The target is an S-protein homolog from Lupinus, possibly a single domain of it.

Target sequence: MTVLVNKTVLSWFMLVTIFVTMQMMDDVESGILPRANIGITNKLQNLDLVFHCKDKVRDDGFRALSPNQRYKFGFTLDILLNHTLWYCRFGWLDEIHYFDIYSQQRDRCKTCEWFIHPNGPCRFVTETETDICYTWNDKGPPLTLKPLHSLGRN

Starting minibinder sequence: QKRKYLEKMKKIIKKIKELEKSGSKKSYEEYKRLQDILKKIEYYLDNGGDENIDFEELEKELKK

Backbone model:
């Protein structure tokens, strides 16, 4: 009986199986962290919306929406400090407006649905099926995210 | 001036959408260039031209 030959083949099979299992586990691990999504819908009457959203280290890039079009993006949440903050710059015609589109201290939605009106953004509250509307933050983005030369130059 | 630059930004973003569908290496280089132009326009609009930002250079980049 050649038990040693069977052990060698079994050992190789076990190594291959472990390797394949480890590959699958890597894909699953990336999805463990809590996430949020922002939905943005253009509710300007017959006007295109241009916007740019970013947080401290992430930048979603420049986007444009035709009337009634929706855009969605997602991100992982900071579970250690609860400091996730996304801010957006919105523009149409000759108007430019700023708004903190996600604040981990203010928002608890998994997908926060925002509707952009001329006077401000409104968020849909699923539990009450109503909107909460906000005014624009015309002070601009946080100072810590601006270049230093824009703060002290002539 | 804001309206002029917001309209240009919208046109550039439309081009970016078409480049994202392509996925080619040349398209990625053009995507990066267009994103850089958008960042320059945004910086100018946010700072109201608080110094001699090279407005003529920006206009040349927009025409390419």
């Amino acid at each position: 009986m050649t038990v040693l030959v069977n052990k060698t083949v079994l050992s190789w099979f076990m190594l291959v199986t472990i390797f394949v299992t480890m590959q699958m586990m890597d894909d699953v691990e990336s999805g463990i962290l809590p996430r949020a999504n922002i939905g943005i819908t253009n509710k300007l009457q017959n006007l295109d919306l241009v916007f740019h959203c970013k947080d401290k280290v992430r930048d979603d890039g420049f986007r444009a929406l035709s009337p009634n079009q929706r855009y969605k993006f997602g991100f992982t949440l900071d579970i250690l400090l609860n400091h996730t903050l996304w801010y957006c710059r919105f523009g149409w015609l000759d108007e430019i407006h700023y708004f903190d589109i996600y604040s981990q201290q203010r928002d608890r939605c998994k997908t926060c649905e925002w509707f952009i009106h001329p006077n401000g953004p409104c968020r849909f509250v699923t539990e009450t099926e109503t909107d909460i509307c906000y005014t624009w933050n015309d002070k601009g983005p946080p100072l810590t995210l601006k270049p230093l030369h824009s703060l002290g130059r002539n | 001036q804001k309206r002029k630059y917001l309209e240009k930004m919208k046109k550039i973003i439309k081009k970016i959408k078409e480049l994202e569908k392509s996925g080619s290496k040349k398209s990625y280089e053009e995507y990066k260039r267009l994103q850089d132009i958008l960042k320059k326009i945004e910086y100018y609009l946010d700072n109201g031209g608080d110094e001699n930002i090279d407005f003529e250079e920006l206009e040349k980049e927009l025409k390419k």

Every structure described here, and the effect of every sequence change, is a computed prediction rather than a measurement.

Round 1 introduces K10L + D50E into the binder, and predicted affinity increases. Lys10, in helix 1, lies against the target's Asp48 and Val50 and forms a salt bridge with Asp48. Leu10 gives up the bridge but keeps both neighbors, and its nonpolar side chain may suit the valine better. Binder loop position 50 has no lasting target contact before or after, and neither mutation is tested alone. This variant becomes the current lead.

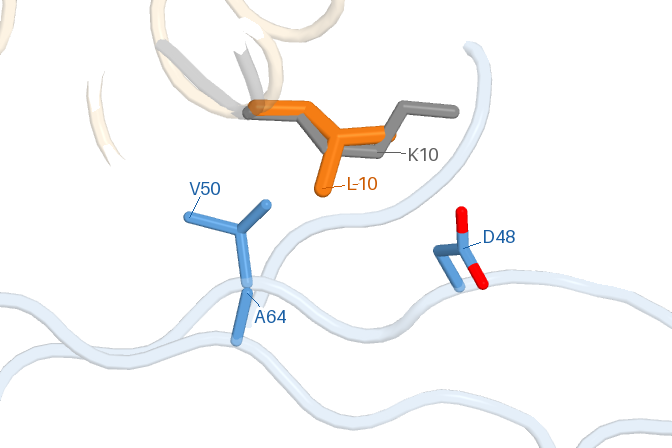
K10L near target Asp48, Val50 and Ala64, with the old side chain gray, the new one orange and target residues blue. Here and below, any dashes link polar atoms that lie close in one sampled model; the text goes by what most predictions agree on, which may be fewer bonds.

Round 2 tests I13Q + Q35I + K39L, and predicted affinity decreases sharply. In the current lead, Ile13 rests on the target's Val50, Phe62, Arg63 and Ala64. From helix 2, Gln35 hydrogen-bonds to the Phe62 backbone and Lys39 leans on the same residue. The variant cannot be placed reliably, perhaps because it brings an amide into a largely nonpolar patch while removing a hydrogen bond.

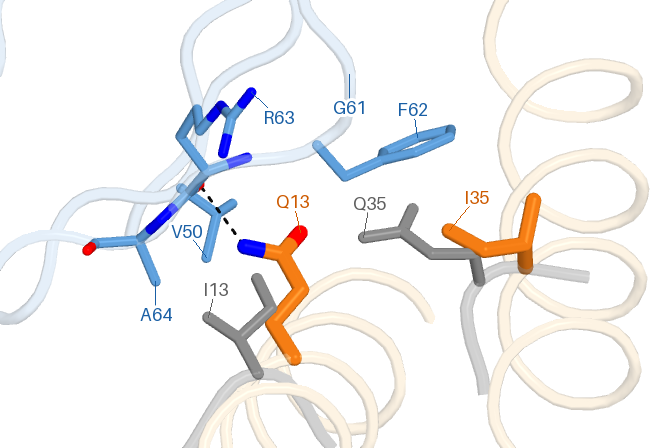
I13Q and Q35I beside target Val50, Gly61, Phe62, Arg63 and Ala64.

With I13V + E42R in round 3, predicted affinity again decreases steeply. The shorter Val13 no longer reaches target Val50. Glu42, in helix 2, hydrogen-bonds to the target's His52 and lies against Phe62 and Arg89. Arg42 keeps these partners but sets a positive charge next to Arg89, which is probably repulsive.

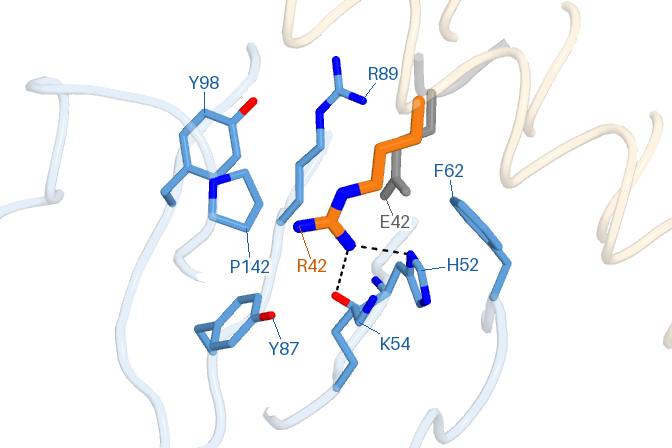
E42R among target residues including His52, Lys54, Phe62 and Arg89.

E42D + L45Y, in round 4, produces a large decrease in predicted affinity. Asp42 forms salt bridges with the target's Lys54 and Arg89 but loses the hydrogen bond to His52. Tyr45 touches target Arg89 and Ile96, as Leu45 does. The binder shifts, and its Tyr5 gains a hydrogen bond to Arg89. These new polar contacts apparently do not make up for what is lost.

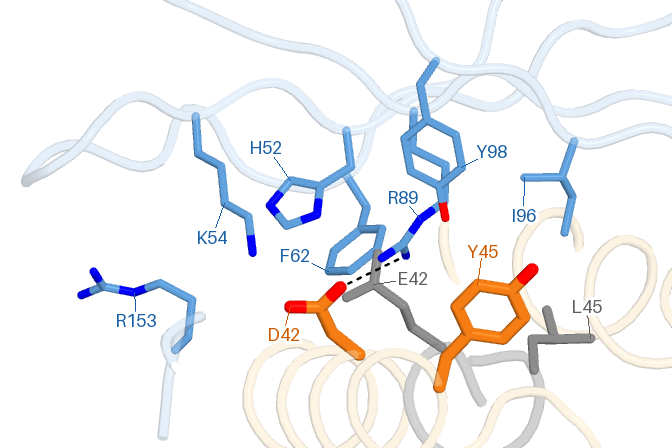
E42D and L45Y with target His52, Lys54, Phe62, Arg89 and Ile96.

Round 5 combines K2I + R3L + I13Y, and predicted affinity decreases greatly. At the start of helix 1, Lys2 normally contacts the target's Asp94 and Ile96, and Arg3 contacts Leu93 and Asp94. Removing two positive charges near an aspartate may be costly, but no dependable binding geometry emerges to separate this from the effect of Tyr13.

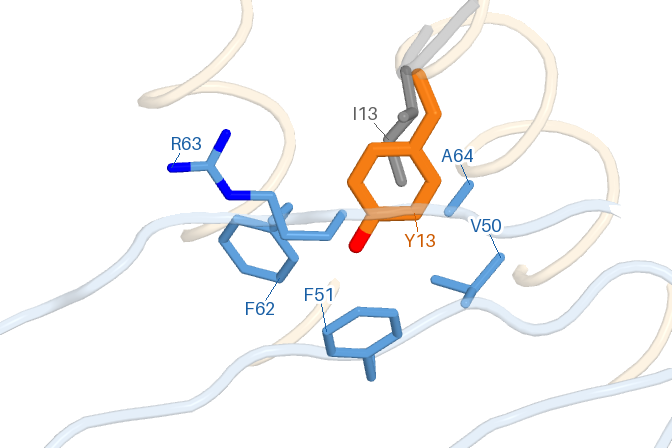
I13Y, laid onto the earlier design's pose, near target Val50, Phe62, Arg63 and Ala64.

Predicted affinity also decreases heavily in round 6, with L38I + L45N + D46E. All three sit in helix 2, where Leu38 meets target Phe62, Leu45 covers Arg89 and Ile96, and Asp46 forms a salt bridge with Arg89 and a hydrogen bond with Tyr98. The variant's placement is uncertain. Asparagine is plausibly a poor partner for Ile96, and glutamate may overshoot the aspartate's position.

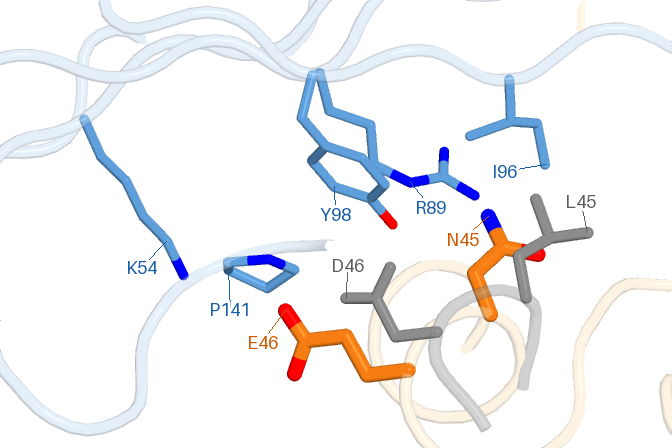
D46E and L45N, laid onto the earlier design's pose, near target Arg89, Ile96 and Tyr98.

In round 7, Q35T + E42K + L45I decreases predicted affinity by a wide margin and leaves the binding mode unresolved. Lys42 would again put a positive charge beside target Arg89. Threonine and isoleucine, both beta-branched and less suited to a helix, also replace the side chains contacting target Phe62 and Ile96, so the cause may be shared.

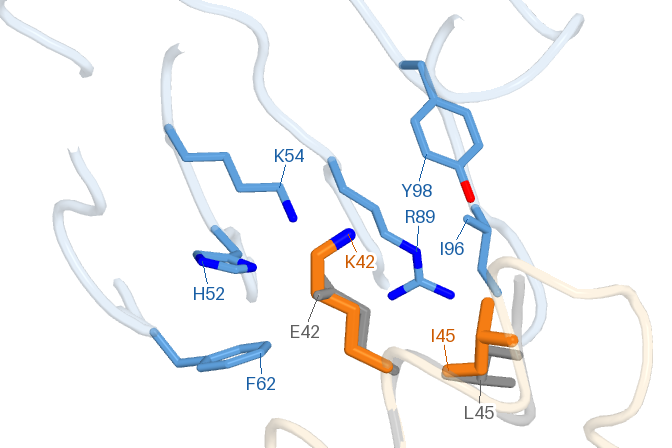
E42K and L45I, laid onto the earlier design's pose, near target His52, Phe62, Arg89 and Ile96.

Round 8 makes L10I + E42V + D46A, for another large decrease in predicted affinity. No trustworthy complex is obtained. Both binder carboxylates facing target Arg89 are gone, along with the ability to hydrogen-bond to His52 and Tyr98, which seems a likelier cause than the isomer swap at position 10.

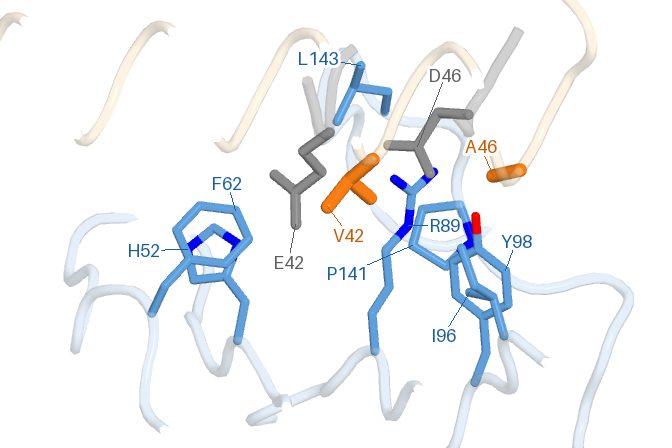
E42V and D46A with target His52, Phe62, Arg89 and Tyr98.

Round 9 brings Q1S + L19I + K25P, and predicted affinity increases. None of these positions, at the N-terminus, in helix 1 and early in helix 2, holds a consistent target contact before or after. Polar links from binder Lys17, Glu20 and Gln35 to target residues 62–64 even drop out, so the contacts do not explain the gain. Proline may help start helix 2. All three mutations pass into the current lead.

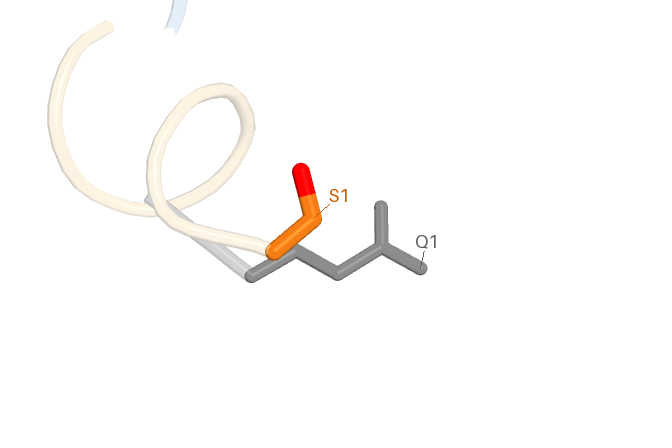
Q1S, with no target residue close enough to draw.

For I13Y + N47Y in round 10, predicted affinity is essentially unchanged. Tyr13 keeps the target's Phe62, Arg63 and Ala64 but not Val50. Tyr47 reaches target Lys146 and Pro147, where Asn47 has no partner. Gains and losses may cancel, and the result suggests that Tyr13 alone does not account for round 5. Neither mutation is kept.

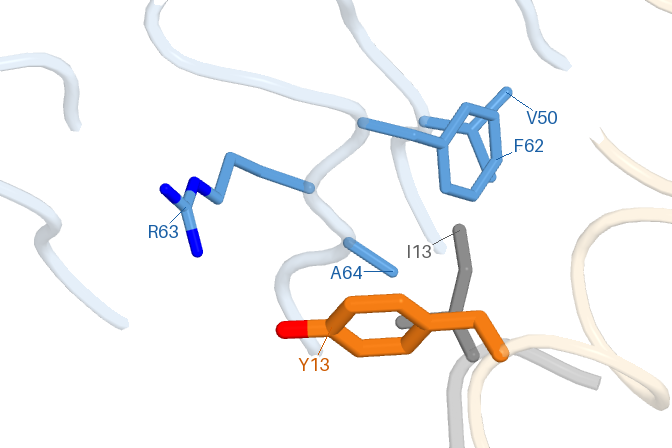
I13Y against target Val50, Phe62, Arg63 and Ala64.

Predicted affinity decreases in round 11, with R3H + L6Y + E42D. His3 stays on target Leu93 and bonds to Asp94 through its backbone. Leu6 lies on target Gly91, Trp92 and Ile96, whereas Tyr6 leaves Ile96, adds Val50 and Leu93, and hydrogen-bonds to the Asp48 backbone. Asp42 keeps the salt bridge that Glu42 now makes with Arg89 but again misses His52, suggesting that it is too short to serve both.

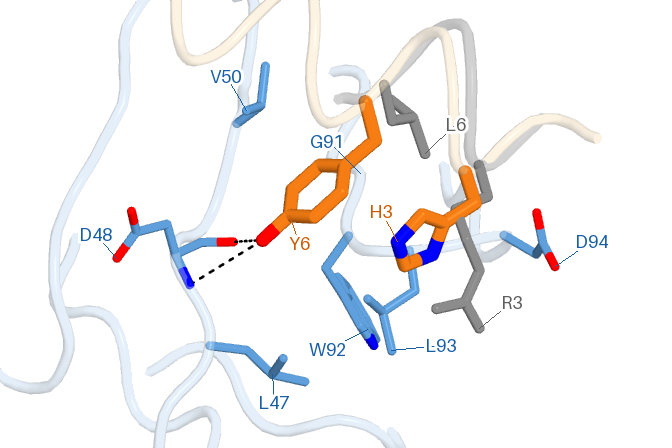
L6Y and R3H near target Asp48, Val50, Gly91, Trp92, Leu93 and Asp94.

Round 12, K11Q + E30K + K39F, leaves predicted affinity about level. Binder positions 11 and 30 do not engage the target in either form. Phe39 rests on target Phe62 just as Lys39 does, so an aromatic ring appears to offer little over lysine's hydrocarbon stem. The current lead stands.

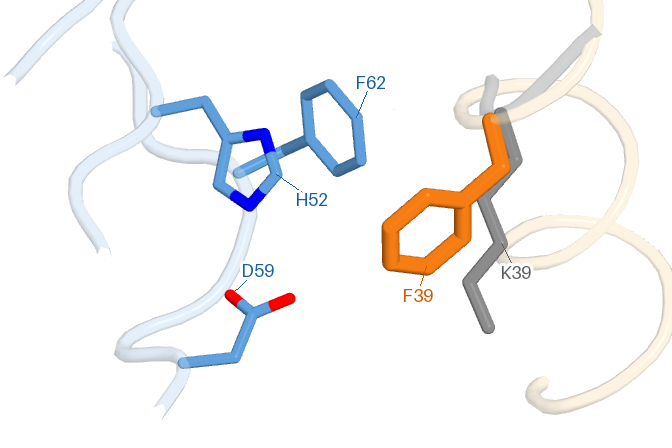
K39F beside target His52, Asp59 and Phe62.

L10I + E42N decreases predicted affinity in round 13. Ile10 retains the target's Asp48 and Val50, although binder Ile13 slips off Val50. Asn42 hydrogen-bonds to both His52 and Arg89, but a neutral amide cannot form the salt bridge. This suggests that charge matters at position 42 as well as hydrogen bonding.

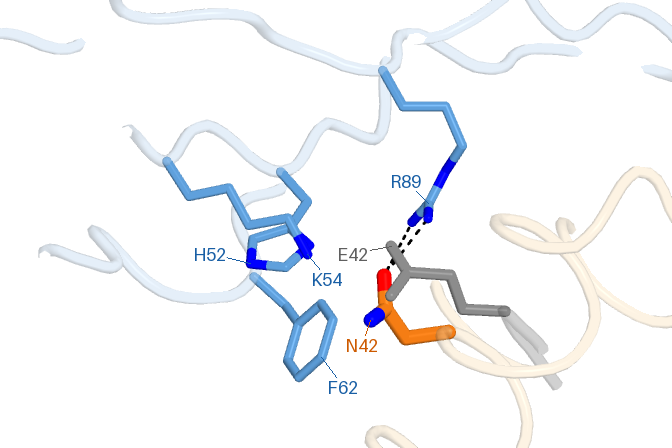
E42N with target His52, Lys54, Phe62 and Arg89.

Round 14 applies E42Y + L45N + D46I, and predicted affinity decreases drastically, with no credible docked arrangement. The mutations remove both salt bridges to target Arg89 and put a polar residue where leucine covers Ile96. This probably reverses the pattern of charged and nonpolar groups that this surface needs.

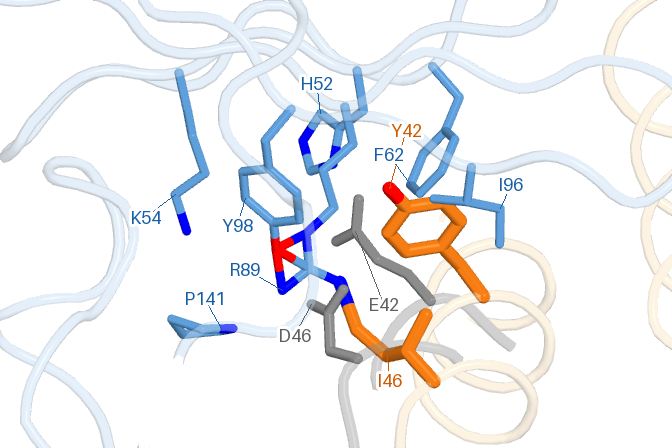
E42Y and D46I near target His52, Phe62, Arg89, Ile96 and Tyr98.

A large decrease in predicted affinity follows L38I + D46E + N47K in round 15. Ile38 still touches target Phe62, Glu46 still pairs with Arg89, and Lys47 finds no partner. The visible losses are modest: binder position 46 leaves target Pro141, Met9 leaves Val50, and Glu42 fits less closely against His52. They hardly account for so large an effect, though exact side-chain shape may matter here.

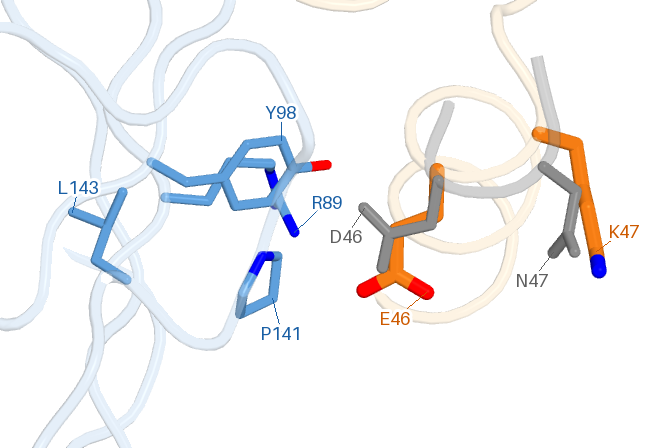
D46E and N47K near target Arg89, Tyr98, Pro141 and Leu143.

Round 16 tests L6I + L38Y + D46V, and predicted affinity decreases severely. The variant has no well-defined position on the target. Val46 cannot form a salt bridge with Arg89, while the other mutations reshape the leucines that meet target Gly91, Trp92 and Ile96, and Phe62. Any of the three could contribute.

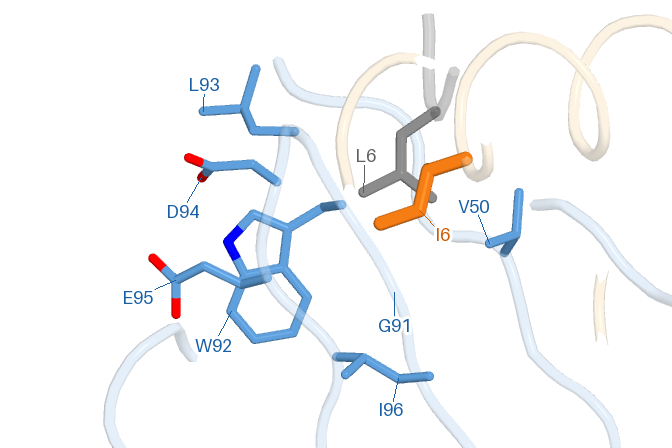
L6I beside target Val50, Gly91, Trp92, Asp94 and Ile96.

In round 17, K14R + Y28L + L45Y increases predicted affinity. Arg14 preserves Lys14's salt bridge to target Asp48, position 28 stays out of contact, and Tyr45 takes over from leucine on Ile96. The binder shifts: Tyr5 gains a hydrogen bond to Arg89 and contact with Ile96, and Lys2 reaches Glu95, while Arg3 no longer lies against Leu93 and Asp94. A shift and the Tyr5 bond also accompany L45Y in round 4, which hints that Asp42 is the liability there. The three mutations together form the current lead.

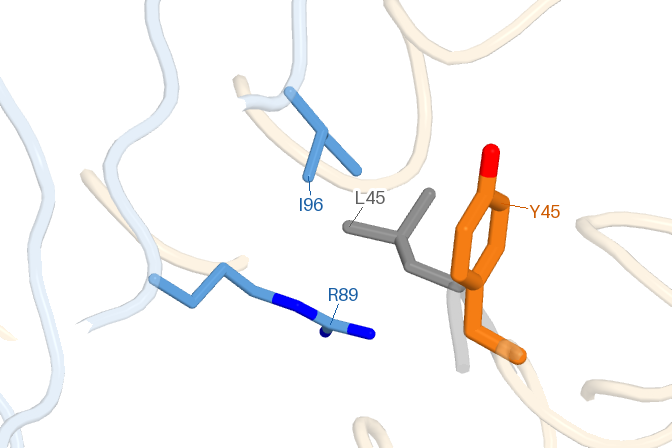
L45Y against target Arg89 and Ile96.

E18A + K21E + I37V, in round 18, decreases predicted affinity. Positions 18 and 21 have no stable target partners, and Val37 loses Ile37's glancing contact with target Leu151. Binder Tyr44 also leaves target Pro147, and binder Asn52 loses its backbone hydrogen bond to Arg153. The mutations may indirectly loosen the hold on the target's C-terminal tail.

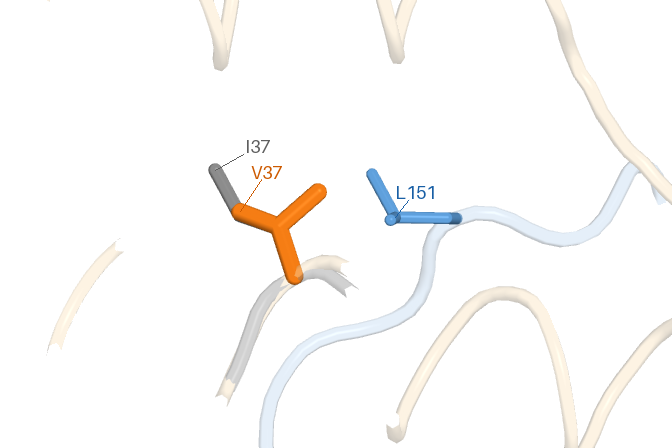
I37V next to target Leu151.

With Y43D + E50K + N52P in round 19, predicted affinity decreases. Tyr43 lies along the target's Thr144, Leu145, Lys146 and Pro147, and the small, charged Asp43 keeps none of these contacts. Pro52, which lacks an amide hydrogen, loses the backbone bond to target Arg153, and Lys50 makes no contact. Both losses involve the tail and plausibly add up, although the binder's N-terminus also loses bonds to Asp94.

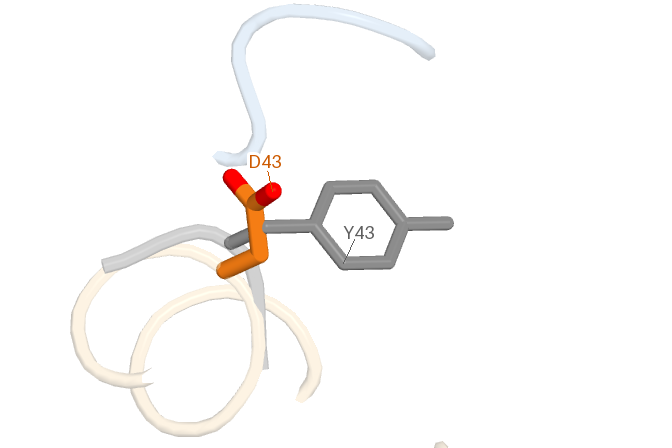
Y43D, with the old binder laid onto the new pose and no target residue close enough to draw.

The best design overall is that of round 17, carrying Q1S + K10L + K14R + L19I + K25P + Y28L + L45Y + D50E. Its modelled interface is well defined, and its predicted affinity is far above that of the starting design.

Final sequence: SKRKYLEKMLKIIRKIKEIEKSGSPKSLEEYKRLQDILKKIEYYYDNGGEENIDFEELEKELKK

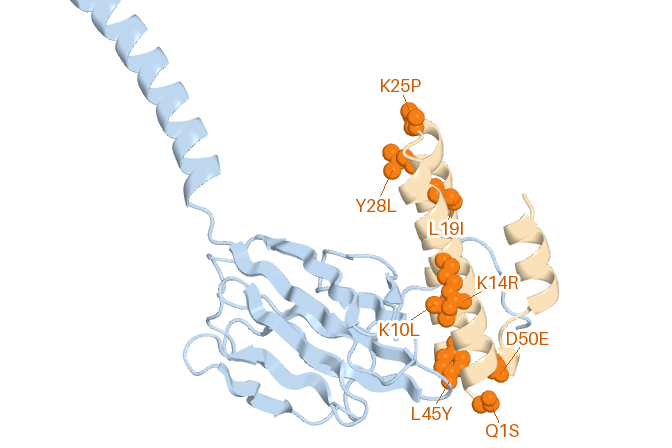
The final complex, with the target pale blue, the binder pale orange and side chains that differ from the start as orange spheres.

The predictions favor a binder that sets acidic side chains against the target's Arg89. Glutamate at binder position 42 reaches both Arg89 and His52, and aspartate at 46 supplies a second salt bridge. Every variant altering either has lower predicted affinity, even with the charge conserved, although each carries other mutations too.

Around this pair, the predictions favor hydrophobic cover: Leu10 and Ile13 on target Val50, Met9, Ile13 and Leu38 on Phe62, Leu6 on Gly91 and Trp92, and Tyr45 or Leu45 on Ile96. Position 39 appears to accept lysine or phenylalanine, and position 13 can accommodate tyrosine in one combination. At the edges, the best design has Arg14 facing target Asp48, N-terminal hydrogen bonds to Asp94, and Tyr43, Tyr44 and the backbone of residues 52 and 54 holding the target's tail. The changes to avoid, on these predictions, are a positive or neutral residue at 42, loss of aspartate at 46, small polar residues at 13, 43 or 45, and proline at 52.